# Substitutions in a minibinder against thymidylate kinase

The target was thymidylate kinase from Pseudomonadota.

Target sequence: MAHKKFIVFEGNEGTGKSTHIKYASDYLTQKKIDHIVTREPGGTSFGESVRSILLDKNSDLDSLSEAMLFYASRVFNYNNIILKALNDNKYVICDRFHYSTLVYQGIAENNETVIDLHKTLDSYFSEHISLVFHLDASIETCLNRIGSREVSDKFEEQGEKFLIKIKTSYEKIFLENNKVTKILTDEDISIVQKNIQKRLDVLINE

Starting binder sequence: MTFKEKNVELINKYAGELIENARKHKFILETFGPIFTKEESREIRAYHPKRRDEINAEFVKAYRELGQ

Predicted complex (target, then binder):
Amino acid sequence: MAHKKFIVFEGNEGTGKSTHIKYASDYLTQKKIDHIVTREPGGTSFGESVRSILLDKNSDLDSLSEAMLFYASRVFNYNNIILKALNDNKYVICDRFHYSTLVYQGIAENNETVIDLHKTLDSYFSEHISLVFHLDASIETCLNRIGSREVSDKFEEQGEKFLIKIKTSYEKIFLENNKVTKILTDEDISIVQKNIQKRLDVLINE
Amino acid sequence: MTFKEKNVELINKYAGELIENARKHKFILETFGPIFTKEESREIRAYHPKRRDEINAEFVKAYRELGQ
């Protein structure tokens, strides 16, 4: 019953995801296409409560606990916001979805329970996904966008290793998936936005 | 209920327990933390991670039982 108008943006930190989500939303507005933008965790009173727990250092969460909180927020957002918008014939732009949990809490943390949980639930969450934008950039570009050089020297070896894990994990899970369009955000912003526009036009004209 | 729906229900149950544990911890520390001794603060800070680990172990057990 949900329409195939569900668009997901995925990618590691430093790929410009927020900028390009705003561009995609502005483009749909320009085309007078009814849509919503939602994020995870968040978007509802419940989701914002979950977000505050996930961000609080005193919560002392491990990767399984994080994954469970992300999934609970996701189920609520999916059933109460996303599916309702899709049933109202609106496009949905979602800032991260269950692929982020697989990558960040599953693969990057070597958590086999989280990886297995993703395999179990993938068809439930991905059923109505029409398009995934996989935003990607070189490690150098991502590091430059994230922070200052001085912080990067002390932080870079730890942060760079984690960033490489995330980037590599996204490449692996999205390999040869026909719903996924890879967008190289190293390129000039006008080229990046043109590529996003071209793929959106394919979806809109279906 | 489908197998996937049962797993979603299981996640919601144990996520709810994790949320409650975290909220209680935050409330106790914010409300009473300024008057706790160091020993009392240490005990409170040890309790909630232990409870978290118990909740996760129960989830893993129940999740594996569903997969049988």
């Amino acid at each position: 019953m949900a329409h195939k108008k569900f668009i997901v943006f995925e990618g590691n930190e430093g790929t410009g995801k927020s900028t390009h989500i705003k561009y995609a939303s502005d483009y749909l507005t320009q085309k007078k296409i009814d849509h919503i933008v939602t994020r995870e965790p968040g978007g509802t009173s419940f989701g914002e409560s979950v977000r505050s727990i996930l961000l609080d250092k005193n919560s002392d969460l491990d990767s399984l606990s994080e994954a469970m909180l992300f999934y609970a927020s996701r189920v609520f957002n999916y059933n109460n916001i996303i599916l309702k918008a899709l049933n109202d014939n609106k496009y949905v732009i979602c800032d991260r979805f269950h692929y982020s949990t697989l990558v960040y809490q599953g693969i990057a943390e070597n958590n086999e329970t989280v990886i297995d949980l993703h395999k179990t639930l993938d068809s439930y969450f991905s059923e109505h996904i029409s398009l995934v934008f996989h935003l990607d950039a070189s490690i150098e570009t991502c590091l430059n966008r994230i922070g200052s050089r001085e912080v990067s020297d002390k932080f870079e070896e730890q942060g760079e290793k984690f960033l490489i894990k995330i980037k590599t994990s996204y490449e692996k899970i999205f390999l040869e998936n026909n719903k996924v369009t890879k967008i190289l955000t190293d390129e000039d912003i006008s080229i990046v936005q043109k590529n996003i526009q071209k793929r959106l036009d394919v979806l809109i004209n279906e | 209920m489908t197998f996937k729906e049962k797993n979603v229900e299981l996640i919601n149950k144990y996520a709810g327990e994790l949320i409650e544990n975290a909220r209680k911890h935050k409330f106790i520390l914010e409300t009473f933390g300024p008057i706790f001794t160091k020993e009392e603060s240490r005990e409170i800070r040890a309790y909630h991670p232990k409870r978290r680990d118990e909740i996760n172990a129960e989830f893993v057990k129940a999740y594996r039982e569903l997969g049988q």

All structures and binding effects described here came from computation rather than experiment.

## Tyrosine 14 to isoleucine and phenylalanine 59 to tryptophan

The first mutant combined tyrosine 14 to isoleucine with phenylalanine 59 to tryptophan and was predicted to bind far worse than the starting baseline. Tyr14, in the binder's first helix, had only grazed target Met68, while Phe59, in the second, had packed against it. No reliable pose emerged, and neither substitution could be blamed alone.

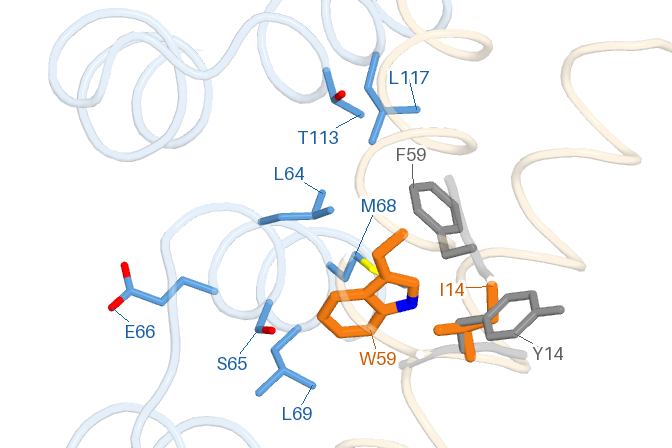
Tyrosine 14 to isoleucine and phenylalanine 59 to tryptophan, overlaid on the earlier pose near target Met68, with old side chains gray, new ones orange and target residues blue. These views use one predicted model apiece and draw its polar contacts as dashes; the text follows the consensus of the predictions, so the two can differ.

## Isoleucine 11 to threonine

Changing isoleucine 11 to threonine made predicted binding much worse. Ile11 had rested against target Met68, Tyr71 and Leu117, and the mutant could not be placed with confidence. A smaller, more polar side chain probably covered this hydrophobic patch poorly.

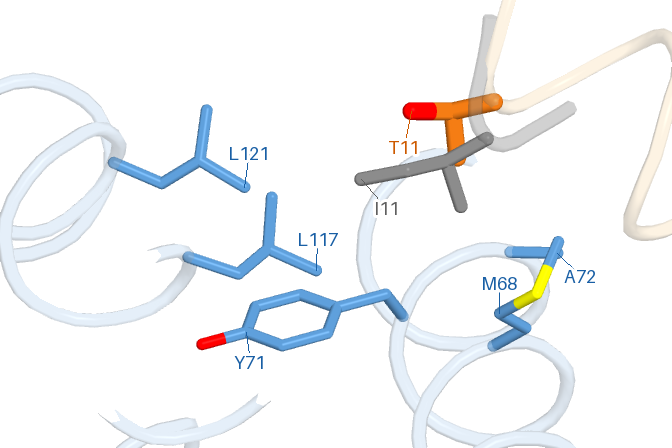
Isoleucine 11 to threonine, overlaid on the earlier pose beside target Met68, Tyr71 and Leu117.

## Alanine 15 to lysine

The alanine 15 to lysine mutant was predicted to bind far worse. Ala15 had lightly touched target Met68, Leu69 and Ala72. The mutant had no dependable pose, plausibly because this close, nonpolar site could not accommodate a long, charged side chain.

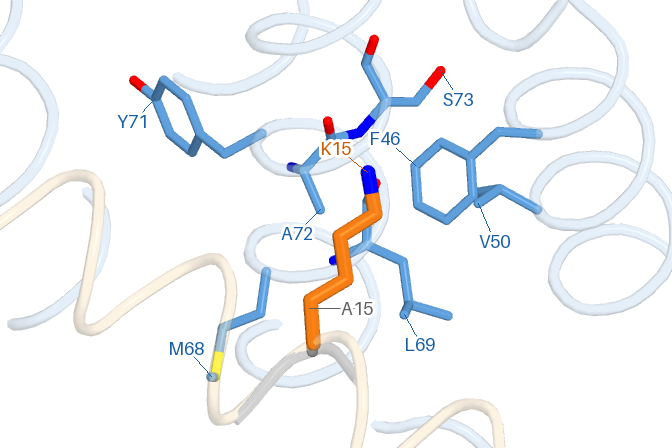
Alanine 15 to lysine, overlaid on the earlier pose beside target Met68, Leu69 and Ala72.

## Lysine 4 to alanine

With lysine 4 to alanine, the design was predicted to bind far better and became the baseline. Lys4, in the first helix, had hydrogen-bonded to target Ser123 and lain against Tyr124, whereas alanine only brushed that region. Binder Glu5 gained contact with target Tyr124, while binder Ile19 and Tyr63 lost packing against target Ile53 and Asp116, respectively. These contacts did not explain the gain, though lysine's charge may have been costly beside a largely nonpolar surface.

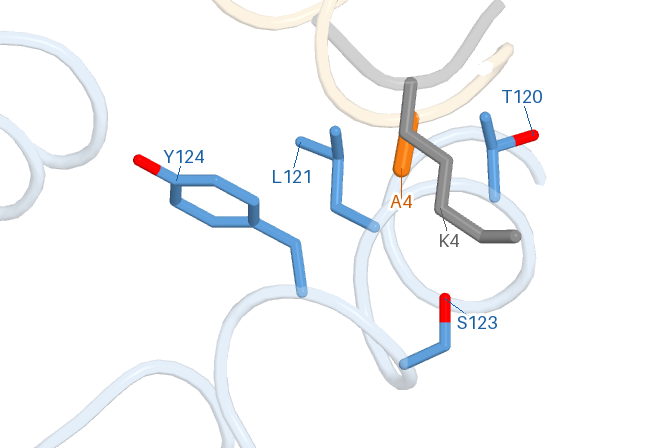
Lysine 4 to alanine, with target Thr120, Leu121, Ser123 and Tyr124.

## Asparagine 7 to threonine and valine 8 to isoleucine

Together, asparagine 7 to threonine and valine 8 to isoleucine gave much better predicted binding, and both were carried forward. Position 7 stayed against target Thr120, position 8 stayed against target Val75 and Tyr124, and both now reached target Leu121. Binder Ile19 regained target Ile53, while binder Ile11 lost target Leu117. Fuller nonpolar coverage of Leu121 may have helped, but the substitutions were not tested separately.

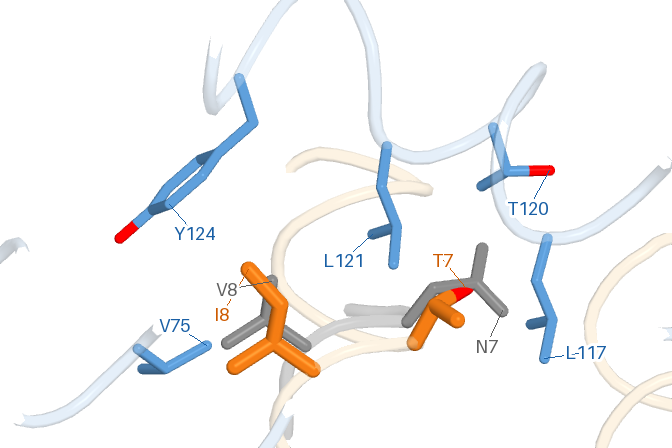
Asparagine 7 to threonine and valine 8 to isoleucine, with target Val75, Thr120, Leu121 and Tyr124.

## Threonine 7 to glutamine

The threonine 7 to glutamine mutant was predicted to bind worse than the new baseline. Glutamine exchanged packing against target Thr120 and Leu121 for a hydrogen bond to Thr120. Among other shifts, binder Tyr63 lost its hydrogen bonds to target Asp116 and Thr120. Compact packing seemed to suit position 7 better than a longer polar side chain.

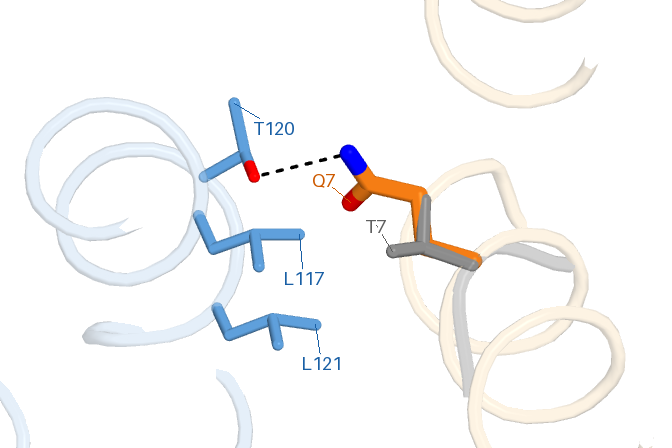
Threonine 7 to glutamine, with target Leu117, Thr120 and Leu121.

## Histidine 48 to asparagine and arginine 52 to leucine

Predicted binding worsened when histidine 48 to asparagine was paired with arginine 52 to leucine in the second helix. Arg52 had formed a salt bridge with target Asp60 and a hydrogen bond to its backbone, while leucine lay against target Leu61 instead. Position 48 shifted its faint contact from target Asp60 to Ser59. Removing a positive charge beside this acidic loop was a plausible cause, although it was not isolated.

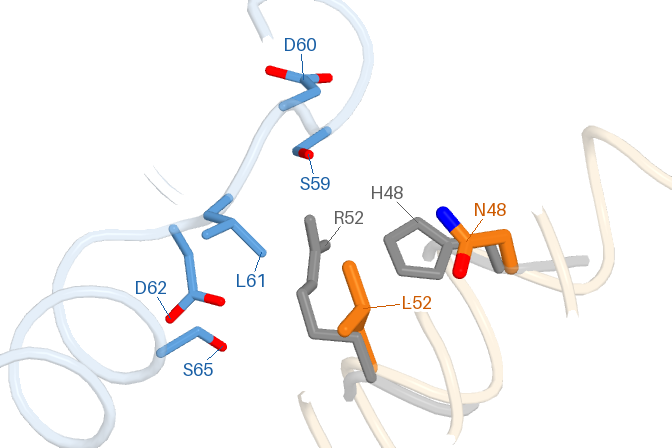
Histidine 48 to asparagine and arginine 52 to leucine, with target Ser59, Asp60 and Leu61.

## Phenylalanine 59 to methionine and tyrosine 63 to leucine

A mutant carrying phenylalanine 59 to methionine and tyrosine 63 to leucine was predicted to bind far worse. Position 59 kept target Met68 but traded Leu117 for Leu64. Position 63 still met target Leu117 but lost its hydrogen bonds to Asp116 and Thr120. One or both aromatic rings may have supplied a broad packing surface that the replacements lacked.

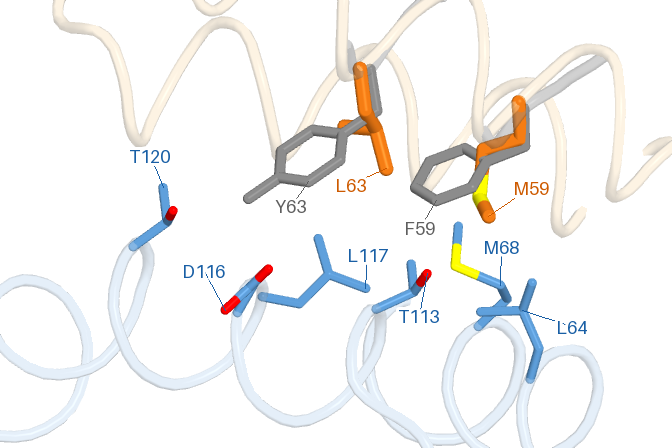
Phenylalanine 59 to methionine and tyrosine 63 to leucine, with target Leu64, Met68 and Leu117.

## Tyrosine 63 to phenylalanine

Tyrosine 63 to phenylalanine left predicted binding about the same, and the baseline kept tyrosine. The new ring lay against target Asp116 and Leu117 without the former hydrogen bonds. The hydroxyl thus appeared dispensable, although binder Arg64 may have compensated through a new hydrogen bond to target Thr113 and a salt bridge with Asp116.

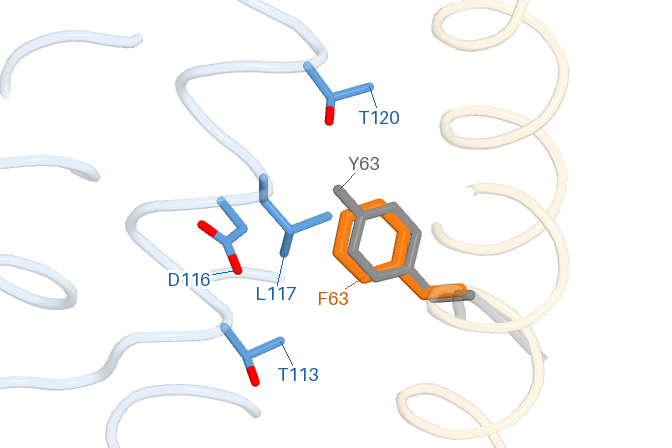
Tyrosine 63 to phenylalanine, with target Thr113, Asp116, Leu117 and Thr120.

## Tyrosine 63 to aspartate

With tyrosine 63 to aspartate, the design was predicted to bind much worse, and its pose was uncertain. The substitution removed the ring that had covered target Leu117 and probably brought a repulsive negative charge near target Asp116.

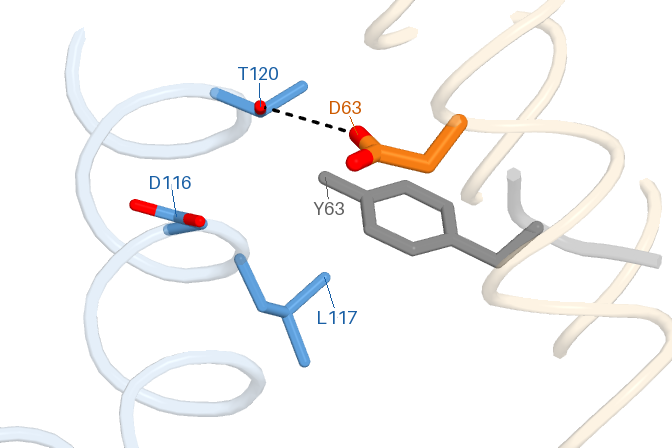
Tyrosine 63 to aspartate, overlaid on the earlier pose beside target Asp116, Leu117 and Thr120.

## Proline 49 to isoleucine

The proline 49 to isoleucine mutant was predicted to bind better and replaced the baseline. Isoleucine packed against target Asp60, which proline had scarcely reached. Binder Arg45 also settled against that aspartate and formed a salt bridge with it, while binder Arg52 lost its own. The gain may have reflected closer contact with the loop, or the removal of a proline from the second helix.

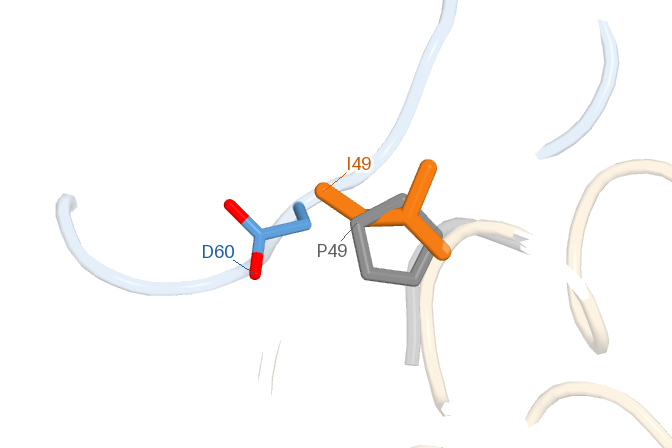
Proline 49 to isoleucine, with target Asp60.

## Alanine 4 to glutamine

Alanine 4 to glutamine made little difference to predicted binding and was not retained. Where alanine had made only glancing contact, glutamine packed against target Thr120 and Tyr124 and hydrogen-bonded to Ser123 and the Thr120 backbone. Tolerance of this long, neutral residue suggested that lysine's drawback had been charge more than size.

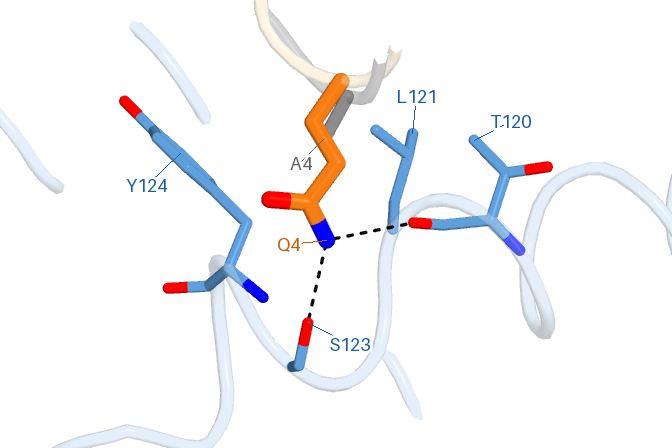
Alanine 4 to glutamine, with target Thr120, Ser123 and Tyr124.

## Glutamate 17 to leucine and arginine 52 to lysine

The mutant with glutamate 17 to leucine and arginine 52 to lysine was predicted to bind about as well as the baseline, which stood. Position 17 had no persistent target contact in either form. Lys52 lacked arginine's hydrogen bond to the target Asp60 backbone but formed a salt bridge with target Asp62, consistent with either positive residue suiting this loop.

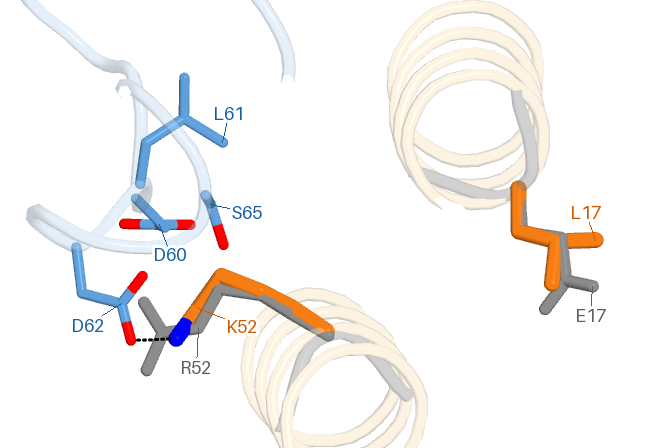
Glutamate 17 to leucine and arginine 52 to lysine, with target Asp60, Leu61, Asp62 and Ser65.

## Tyrosine 14 to tryptophan

Predicted binding was essentially unchanged by tyrosine 14 to tryptophan, so tyrosine stayed. Either ring only skimmed target Met68, suggesting that the extra bulk added little useful surface. A renewed contact between binder Glu5 and target Tyr124 brought no evident benefit.

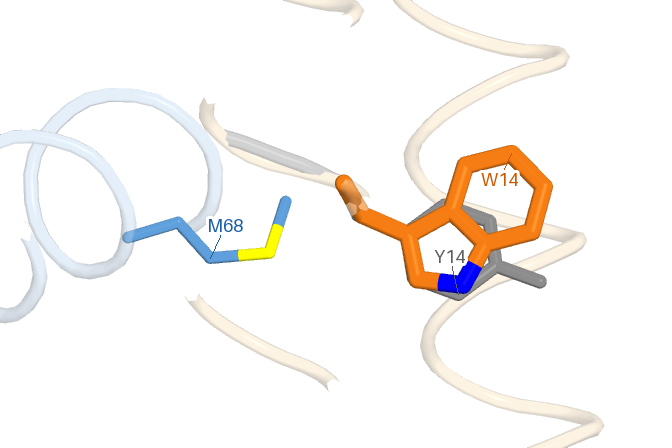
Tyrosine 14 to tryptophan, with target Met68.

## Arginine 45 to alanine

The arginine 45 to alanine mutant was predicted to bind much like the baseline and was not adopted. Alanine gave up the packing and salt bridge with target Asp60. That bridge was therefore unlikely to explain the earlier gain from binder Ile49.

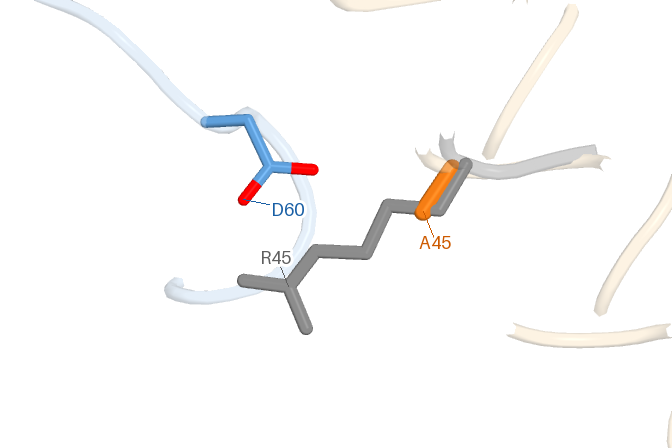
Arginine 45 to alanine, with target Asp60.

## Asparagine 12 to aspartate

Asparagine 12 to aspartate had no clear effect on predicted binding, leaving the baseline in place. Both residues made marginal contact with target Ala72, so the new charge probably remained exposed to solvent.

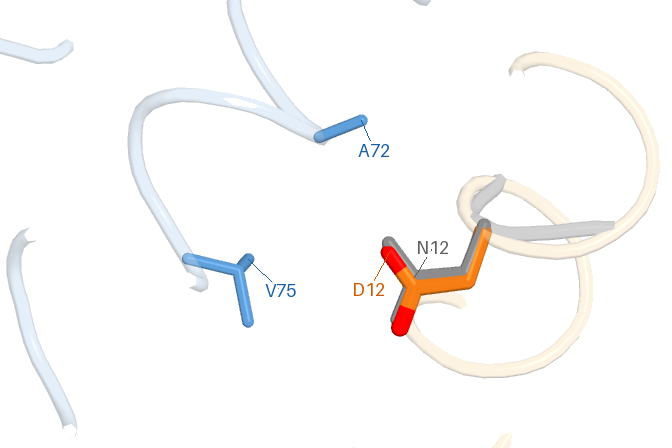
Asparagine 12 to aspartate, with target Ala72 and Val75.

## Alanine 22 to threonine

With alanine 22 to threonine, the design was predicted to bind about equally well, and alanine was kept. Threonine preserved contact with target Ile53 and added Ser59, while binder Lys26 gained a salt bridge with target Asp56 and a hydrogen bond to Ser59. These extra contacts yielded no apparent advantage.

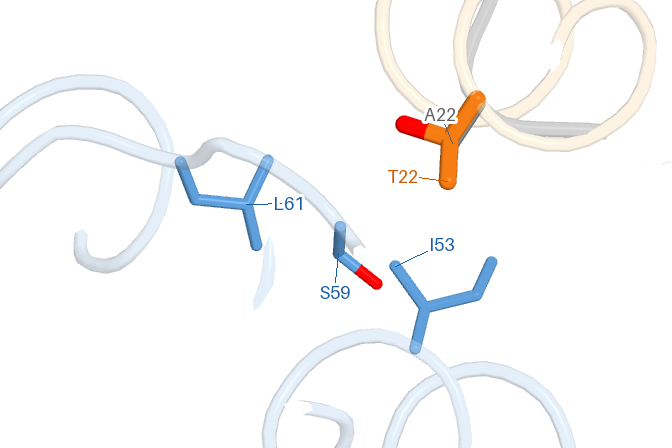
Alanine 22 to threonine, with target Ile53, Ser59 and Leu61.

## The final design and the target's preferences

The best design carried lysine 4 to alanine, asparagine 7 to threonine, valine 8 to isoleucine and proline 49 to isoleucine. It was predicted to bind far better than the start, with a confidently modelled interface.

Final binder sequence: MTFAEKTIELINKYAGELIENARKHKFILETFGPIFTKEESREIRAYHIKRRDEINAEFVKAYRELGQ

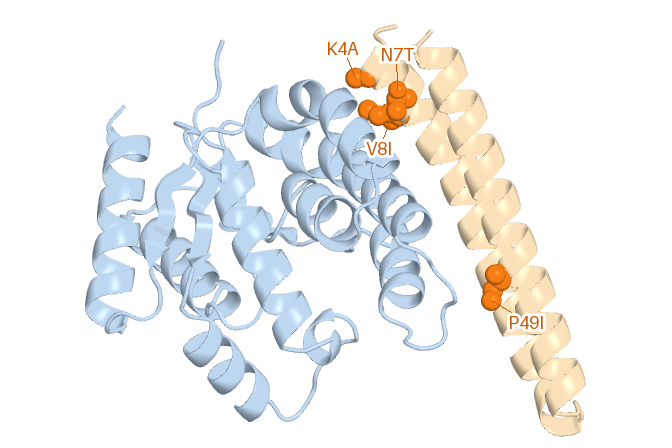
The final complex, with the target pale blue, the binder pale orange and side chains that differ from the start as orange spheres.

The predictions favored close, largely nonpolar packing from the binder's first helix: Thr7 and Ile8 around target Leu121, Ile11 against target Met68 and Tyr71, and a small Ala15 beside it. Position 4 did best with a neutral residue. Binder Leu18 and Ile19 extended the packing, and binder Asn56 hydrogen-bonded to target Asp62 and Ser65, but these were never varied.

On the second helix, the predictions favored keeping Phe59 and an aromatic ring at 63 over target Leu117, with isoleucine at 49 and probably a positive residue at 52 facing the target's acidic loop. They disfavored lysine at 4 or 15, glutamine at 7, threonine at 11, aspartate at 63, and replacing the rings at 59 and 63 together. Extra polar contacts at the margins offered little predicted benefit.